# Fitting a minibinder to a bacterial CBS-domain protein

The binder covers a largely helical surface of its target, a putative bacterial signal transduction protein with CBS domains. Nonpolar side chains form the middle of this patch, and charged ones, mostly acidic, line its rim.

Target sequence: MKIREMMTKETRSVSPDTPVIEVAGLMRLHDIGVVPVVEDGRIVGMLTDRDIVLQVVADGDDPRSTVVRDVMSTGSISVNENQEVDEAVALMEKYQVRRLPVLNADSKLVGIVSLGDIAVDVHAGLSGKVLKEVSEPAAPRL

Starting binder, 68 residues in three helices: DDDFFRFVMRNPRFARMFMRVMRAYFRLRRVRRDPRASREAYRAARRRFRRLLRRFLRNARRAYRRSQ

The two are predicted to dock like this:
């Protein structure tokens, strides 16, 4: 399975100098919970709605003056849309991240692949195997 | 029911175990599609996947039942 078959299509990004309140507005407007952070044409981080809640709101910081750079998850790790999904999961495990930006052959942002979406798809595909493993001649579930 | 799945994904230990199952699942699917893969490579990938899935299910389902 290719990453492009699993990813959420997304081309929007923000800069490290973008005020967090502006990012929250984009998240609300487009019904998204994560945006890649791009500087000089390169992925430099990711920012989630959870990051804003936990790193700005909970700390009592002003979202109008707090910028993405101060609260983003830093990193340039990305995947290509034509790579296999297990390669994305391997990187997520290695770098302890739950989301990766997805690029095309021209290094342009085309989406975001998330561990949650992969896990839902795998769980749906394995449901028969899960039921069989639980109901084989092991002790009853109680 | 997705309550078990939400339980798994919220717990870092079980999420890590499930990530290893996911990697083994997709690796097994890739080996199945590869005409160059030997019969032994397929059997090894299948054994690893089944072992990881069984270990995950035993540990995660036990913990989930206790949380009910």
């Amino acid at each position: 399975m290719k990453i492009r078959e699993m990813m959420t299509k997304e081309t929007r990004s923000v800069s490290p100098d973008t005020p967090v309140i502006e990012v929250a507005g984009l998240m609300r407007l487009h019904d998204i919970g994560v945006v890649p952070v791009v500087e000089d044409g390169r992925i430099v981080g990711m920012l989630t709605d959870r990051d804003i809640v936990l790193q700005v709101v909970a700390d009592g910081d002003d979202p109008r003056s707090t910028v993405v750079r101060d609260v983003m998850s830093t990193g340039s790790i990305s995947v290509n849309e034509n790579q296999e999904v297990d390669e994305a999961v391997a990187l997520m495990e290695k770098y302890q991240v739950r989301r990766l930006p997805v690029l095309n052959a021209d290094s342009k942002l085309v989406g975001i692949v998330s561990l949650g979406d992969i896990a839902v798809d795998v769980h749906a595909g394995l449901s028969g195997k899960v039921l069989k493993e639980v109901s084989e001649p092991a002790a009853p579930r109680l | 029911d997705d309550d078990f799945f939400r339980f798994v994904m919220r717990n870092p230990r079980f999420a890590r175990m499930f990530m290893r199952v996911m990697r083994a699942y997709f690796r097994l699917r890739r080996v199945r599609r590869d005409p160059r893969a030997s019969r032994e490579a397929y059997r090894a990938a299948r054994r690893r996947f089944r072992r990881l899935l069984r270990r995950f299910l035993r540990n995660a389902r036990r913990a989930y039942r206790r949380s009910q």

Binder helix 2 supplies most of the starting interface. Its F18, M19, M22 and F26 cover target residues that include V89, L115, I118, A119 and V122, while its arginines pair with the target's D86 and E93. Each design is made from the best so far, called the incumbent, and compared with it. All structures and binding outcomes here are computed, not measured.

## The nonpolar patch and its borders

The binder with F18M is predicted to be comparable to the incumbent. F18 rests against target A119, whereas methionine finds no lasting contact. The pose shifts and binder R29 gains a salt bridge to target D121, which may offset the loss. The edit is not kept.

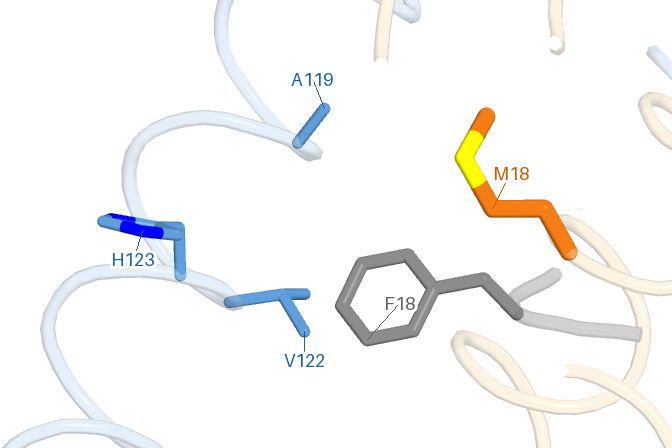
F18M is shown near target A119, V122 and H123, with the old side chain gray, the new one orange and target residues blue. Here and below, any dashes link polar atoms that lie close in one sampled model; a bond that most other predictions lack is treated as absent in the text.

What M19R does to predicted binding is reduce it. Binder M19 lies against target V89, E93 and L115, and the variant cannot be placed reliably. A charge is probably hard to accommodate between valine and leucine, even with glutamate nearby. Methionine stays.

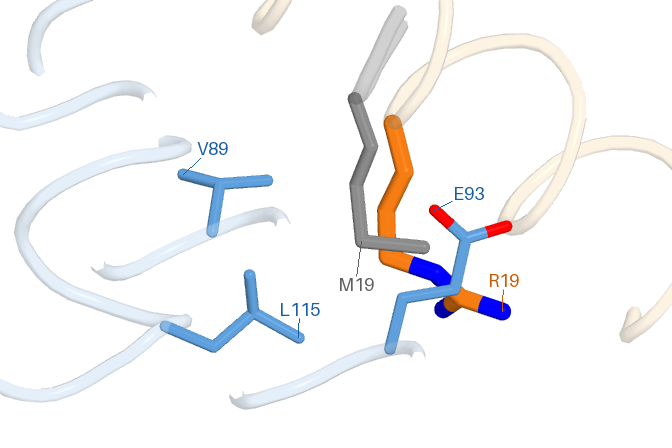
M19R is shown with target V89, E93 and L115.

Given R33K, the design is expected to roughly equal the incumbent. This helix 2 arginine only grazes target M1, and lysine makes no steady contact, so little appears to be at stake. The starting design remains the incumbent.

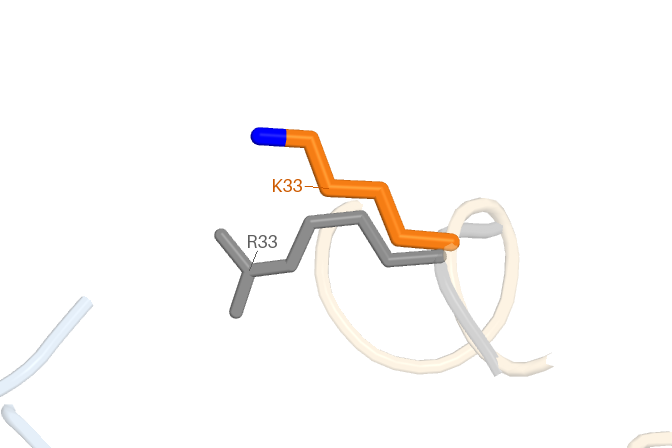
R33K is shown with the old binder laid onto the new pose and no target residue near enough to draw.

The binder with F5H, R23D and F49H is a weaker predicted hit and is set aside. In the incumbent, F5 on helix 1 meets target A119 and H123, and F49 on helix 3 meets target L126. Binder R23 lies across target V89 and A90 and pairs with E93. The variant has no dependable pose. Aspartate may repel E93, and histidines may suit nonpolar partners poorly, but these effects cannot be separated.

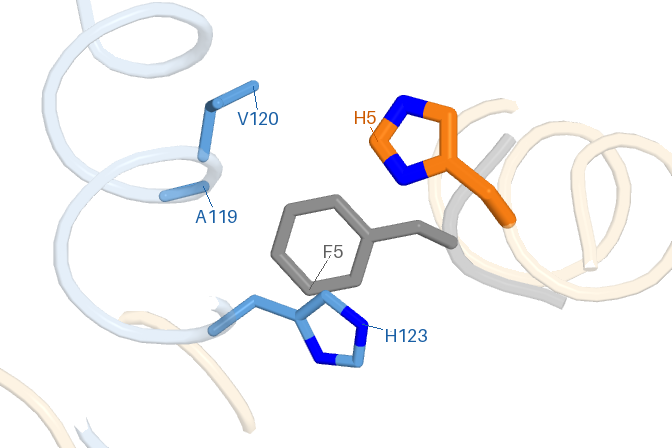
F5H is shown near target A119, V120 and H123, with the variant laid onto the earlier pose.

## The middle of helix 2 and its flanks

What M22A does to predicted binding is improve it greatly. Binder M22 presses on target L115, I118, A119 and V122, while alanine just brushes V89, I118 and V122. Its neighbors gain contacts, however: binder F18 reaches target L115, and binder F26 reaches target M6. The likely explanation is that methionine crowds the interface and a small residue lets the helix settle. This design becomes the incumbent.

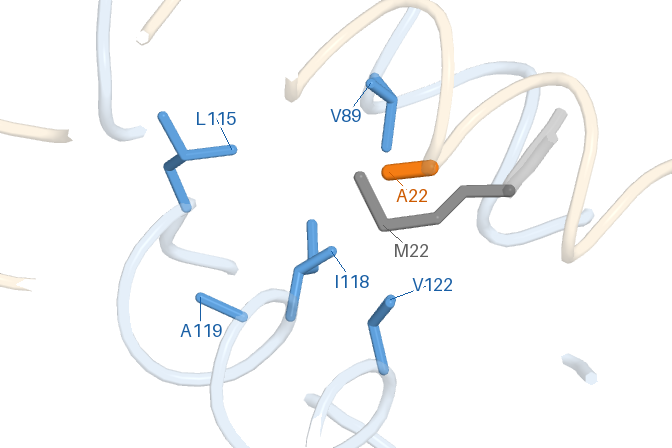
M22A is shown with target V89, L115, I118, A119 and V122.

Given R32L, the design is expected to match the incumbent. Farther along helix 2, arginine leans on target E133, while leucine only skims E133 and L142. This peripheral contact seems to matter little, and R32 stays.

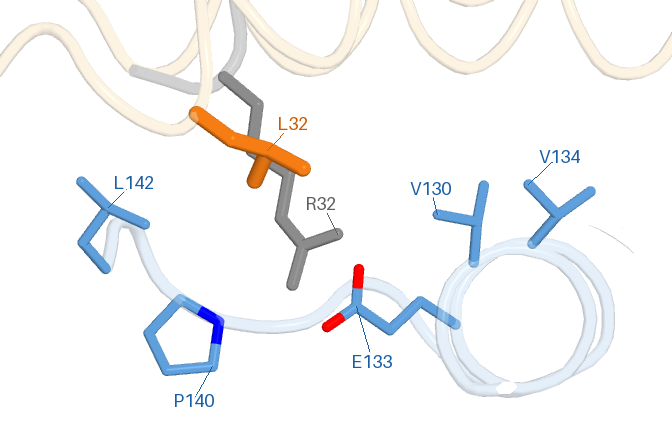
R32L is shown with target V130, E133, V134, P140 and L142.

The binder with F26Y, F49L and R50K is a stronger predicted hit. In a shifted pose, Y26 keeps the ring's contacts with target M6, V85, D86, D121 and V122, trades M1 for I118, and adds a hydrogen bond to D121. Tyrosine plausibly suits a site that mixes nonpolar and acidic groups.

On helix 3, L49 has only a light touch on target L126 and V130, where phenylalanine lay against L126 and L131. Binder K50 replaces a glancing contact at target S135 with packing on E133 and V134 and a salt bridge to E133. No single edit can be credited, and all three are carried forward.

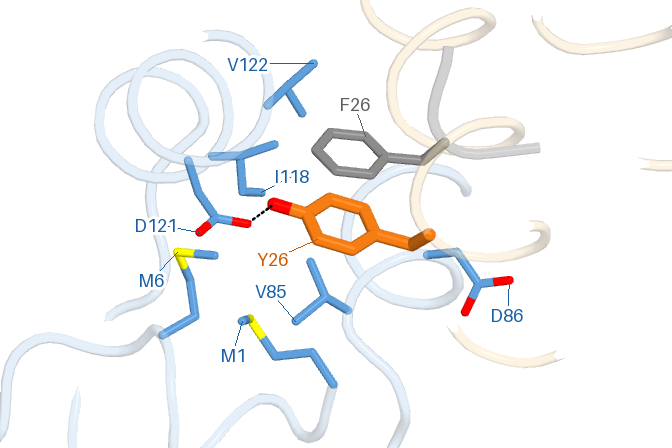
F26Y is shown with target M1, M6, V85, D86, I118, D121 and V122.

## The edges of the interface

What E40A does to predicted binding is essentially nothing. Neither side chain at this helix 3 position engages the target, which fits the outcome. E40 stays.

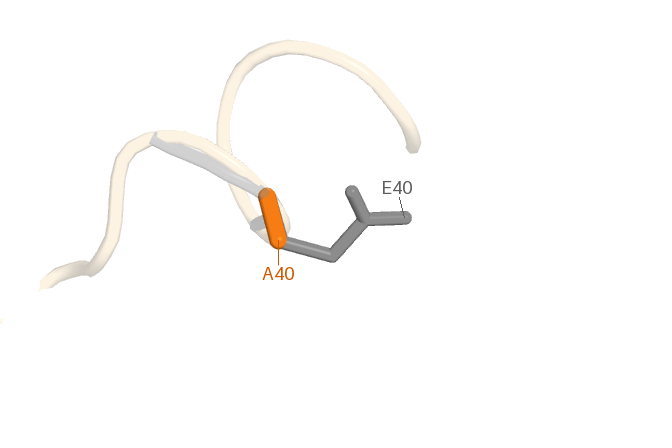
E40A is shown with the old binder laid onto the new pose and no target residue within drawing range.

Given D1S, A15D and R47A, the design is expected to surpass the incumbent. Binder A15, early in helix 2, has no stable partner, but aspartate forms a salt bridge with target R98 and lies against L115. The edit at the binder's first residue removes a faint contact with target H123, and position 47 on helix 3 makes no steady contact either way. Binder F5 and M9 also gain packing on target V120 and A119, respectively. The new charge pair is the most plausible contributor, though it is not tested alone. All three edits enter the incumbent.

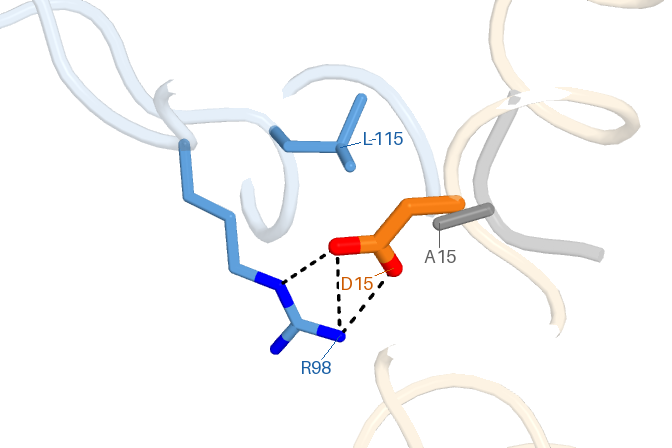
A15D is shown with target R98 and L115.

## The surface around target I118

The binder with Y26W is a far weaker predicted hit. Tryptophan still meets target M1, V85, D86 and D121 and adds M6, but it loses I118, V122 and the hydrogen bond to D121. Binder D15 also loses target L115, and binder A22 loses target V89, suggesting that the larger ring unseats the helix. Tyrosine stays.

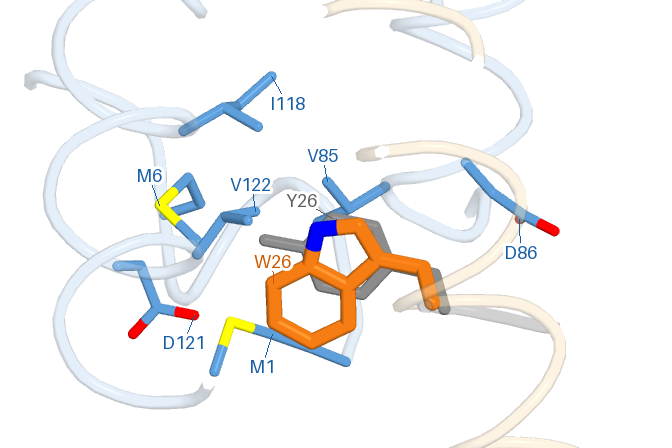
Y26W is shown with target M1, M6, V85, D86, I118, D121 and V122.

What S1E, D15T and A22P do to predicted binding is reduce it sharply. Binder E1 merely grazes target L131, and T15 makes a hydrogen bond to target R98 in place of the salt bridge. Binder P22 adds target I118 and V122 to alanine's contact with V89, but proline lacks the backbone hydrogen that a helix needs. Helix strain and the lost charge pair may both contribute. None of the edits is kept.

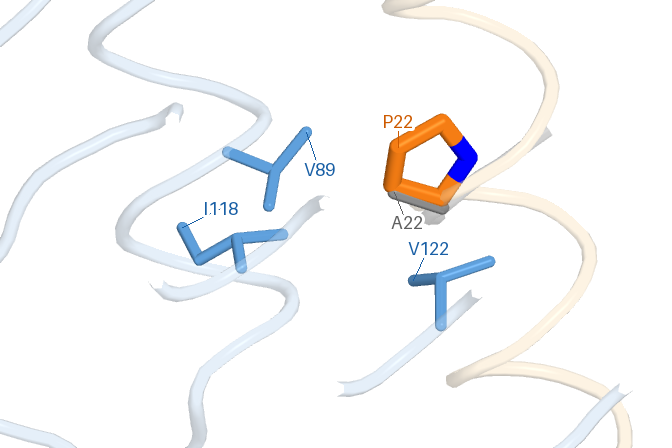
A22P is shown with target V89, I118 and V122.

Given P12T, A22L and K50Y, the design is expected to fall far short of the incumbent. Binder position 12 skims target R98 either way, and Y50 keeps target V134 while exchanging E133 for V130. Binder L22 gains target I118 and V122, yet binder D15 and F18 both lose target L115, and F18 loses V122 too. The other edits prevent firm attribution, but this echoes methionine: bulk at 22 seems to gain contacts at its neighbors' expense. The incumbent stands.

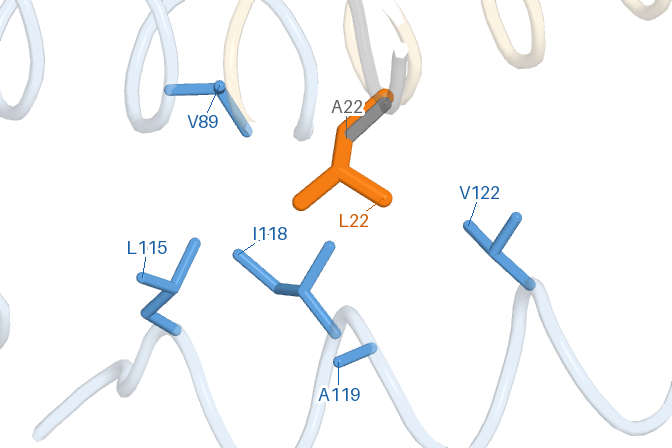
A22L is shown with target V89, L115, I118, A119 and V122.

## The charged rim and the surface around target L115

The binder with F4L, D15I and R33A is a weaker predicted hit and is dropped. Position 4 on helix 1 has no steady contact before or after. Binder I15 touches target R98 but cannot pair with its charge, and it loses target L115. R33A removes the incumbent's salt bridge to target E84, and the bridge from binder R46 to target E133 also disappears. Together, these lost charge pairs probably explain the decline.

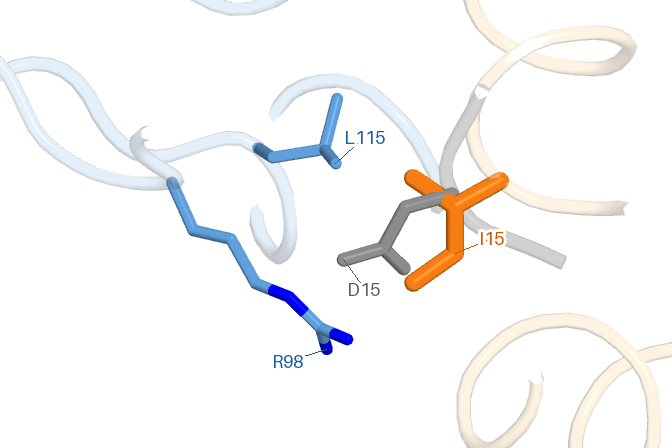
D15I is shown with target R98 and L115.

What F4M, M19L and R46K do to predicted binding is essentially nothing. Binder L19 covers the same target residues as methionine (V89, M92, E93 and L115), which suggests, alongside M19R, that nonpolar character is what matters here. Binder position 4 remains unengaged, and K46 on helix 3 gives up the salt bridge to target E133 with no evident net cost. The incumbent is unchanged.

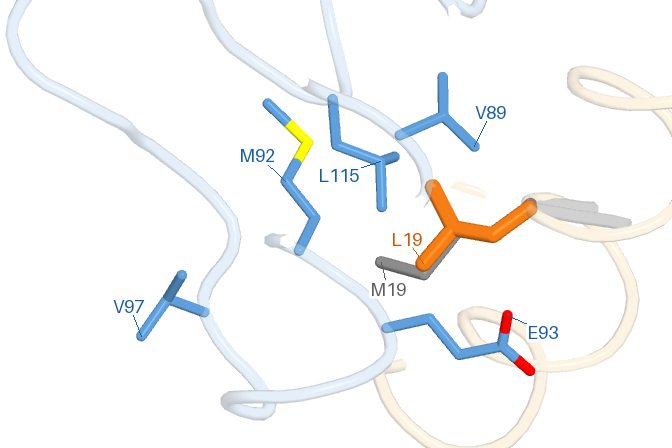
M19L is shown with target V89, M92, E93, V97 and L115.

Given F5W, R20H and R54D, the design is expected to equal the incumbent. Binder W5 keeps target H123 but loses A119 and V120. Binder H20 turns a salt bridge with target E93 into a hydrogen bond, and D54 forfeits arginine's packing and hydrogen bond to the backbone of target V134. Binder R32 replaces R46 as the partner of target E133. The contacts do not explain why these losses are tolerated, and the edits are not adopted.

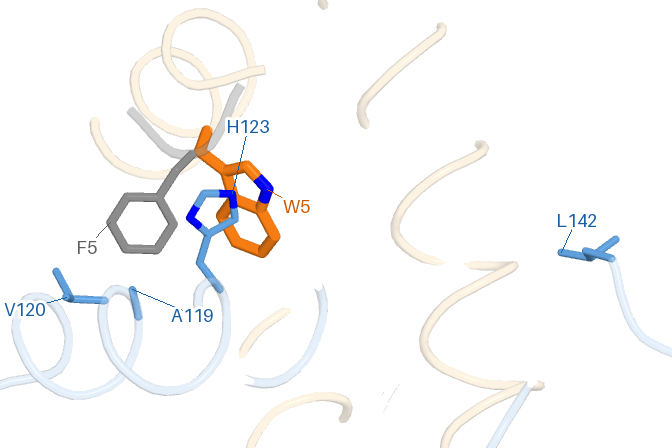
F5W is shown with target A119, V120, H123 and L142.

The binder with F18H, F56M and L57P is a far weaker predicted hit and is discarded. Binder F18 spans target L115, A119 and V122, while the more polar histidine retains only L115. Binder position 56 has no steady contact either way, and P57 loses only a slight touch on target L131, but proline could disrupt helix 3. Poorer packing, a damaged fold or both may be responsible.

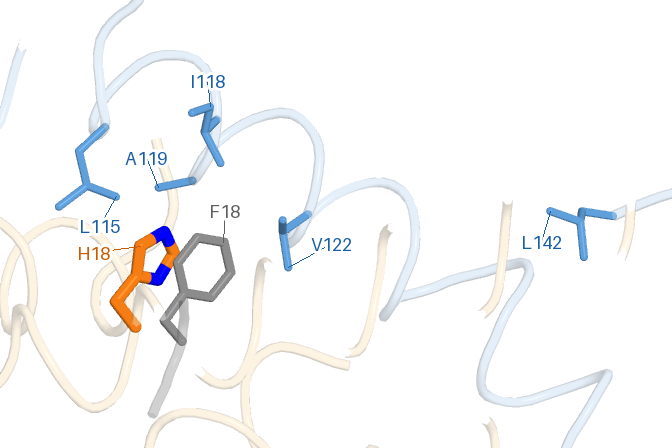
F18H is shown with target L115, I118, A119, V122 and L142.

## The interface as a whole

The best design carries D1S, A15D, M22A, F26Y, R47A, F49L and R50K, and is predicted to bind far better than the start, with a confidently modeled interface.

Final sequence: SDDFFRFVMRNPRFDRMFMRVARAYYRLRRVRRDPRASREAYRAARARLKRLLRRFLRNARRAYRRSQ

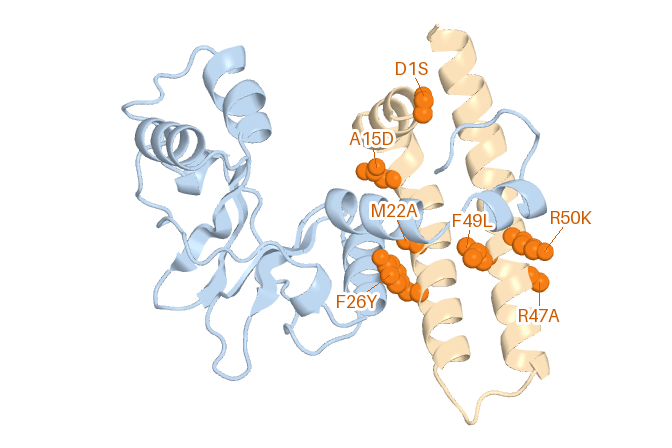
The final complex shows the target in pale blue and the binder in pale orange, with side chains that differ from the start as orange spheres.

The predictions favor a binder whose helix 2 sits close against the target's nonpolar patch, with phenylalanine at 18, methionine or leucine at 19, a small alanine at 22, and tyrosine at 26 reaching target D121. Around this core they favor complementary charges: aspartate at 15 for target R98, and arginines at 20, 23, 29, 30 and 33 for target E93, D121, D86 and E84. The support for D15, and for Y26 over phenylalanine, comes from combined edits. Binder positions 32 and 40 tolerate the changes tried.

The predictions disfavor arginine at 19, bulk at 22 and tryptophan at 26. With less certainty, they also argue against placing proline within these helices or removing several of the rim's salt bridges at once.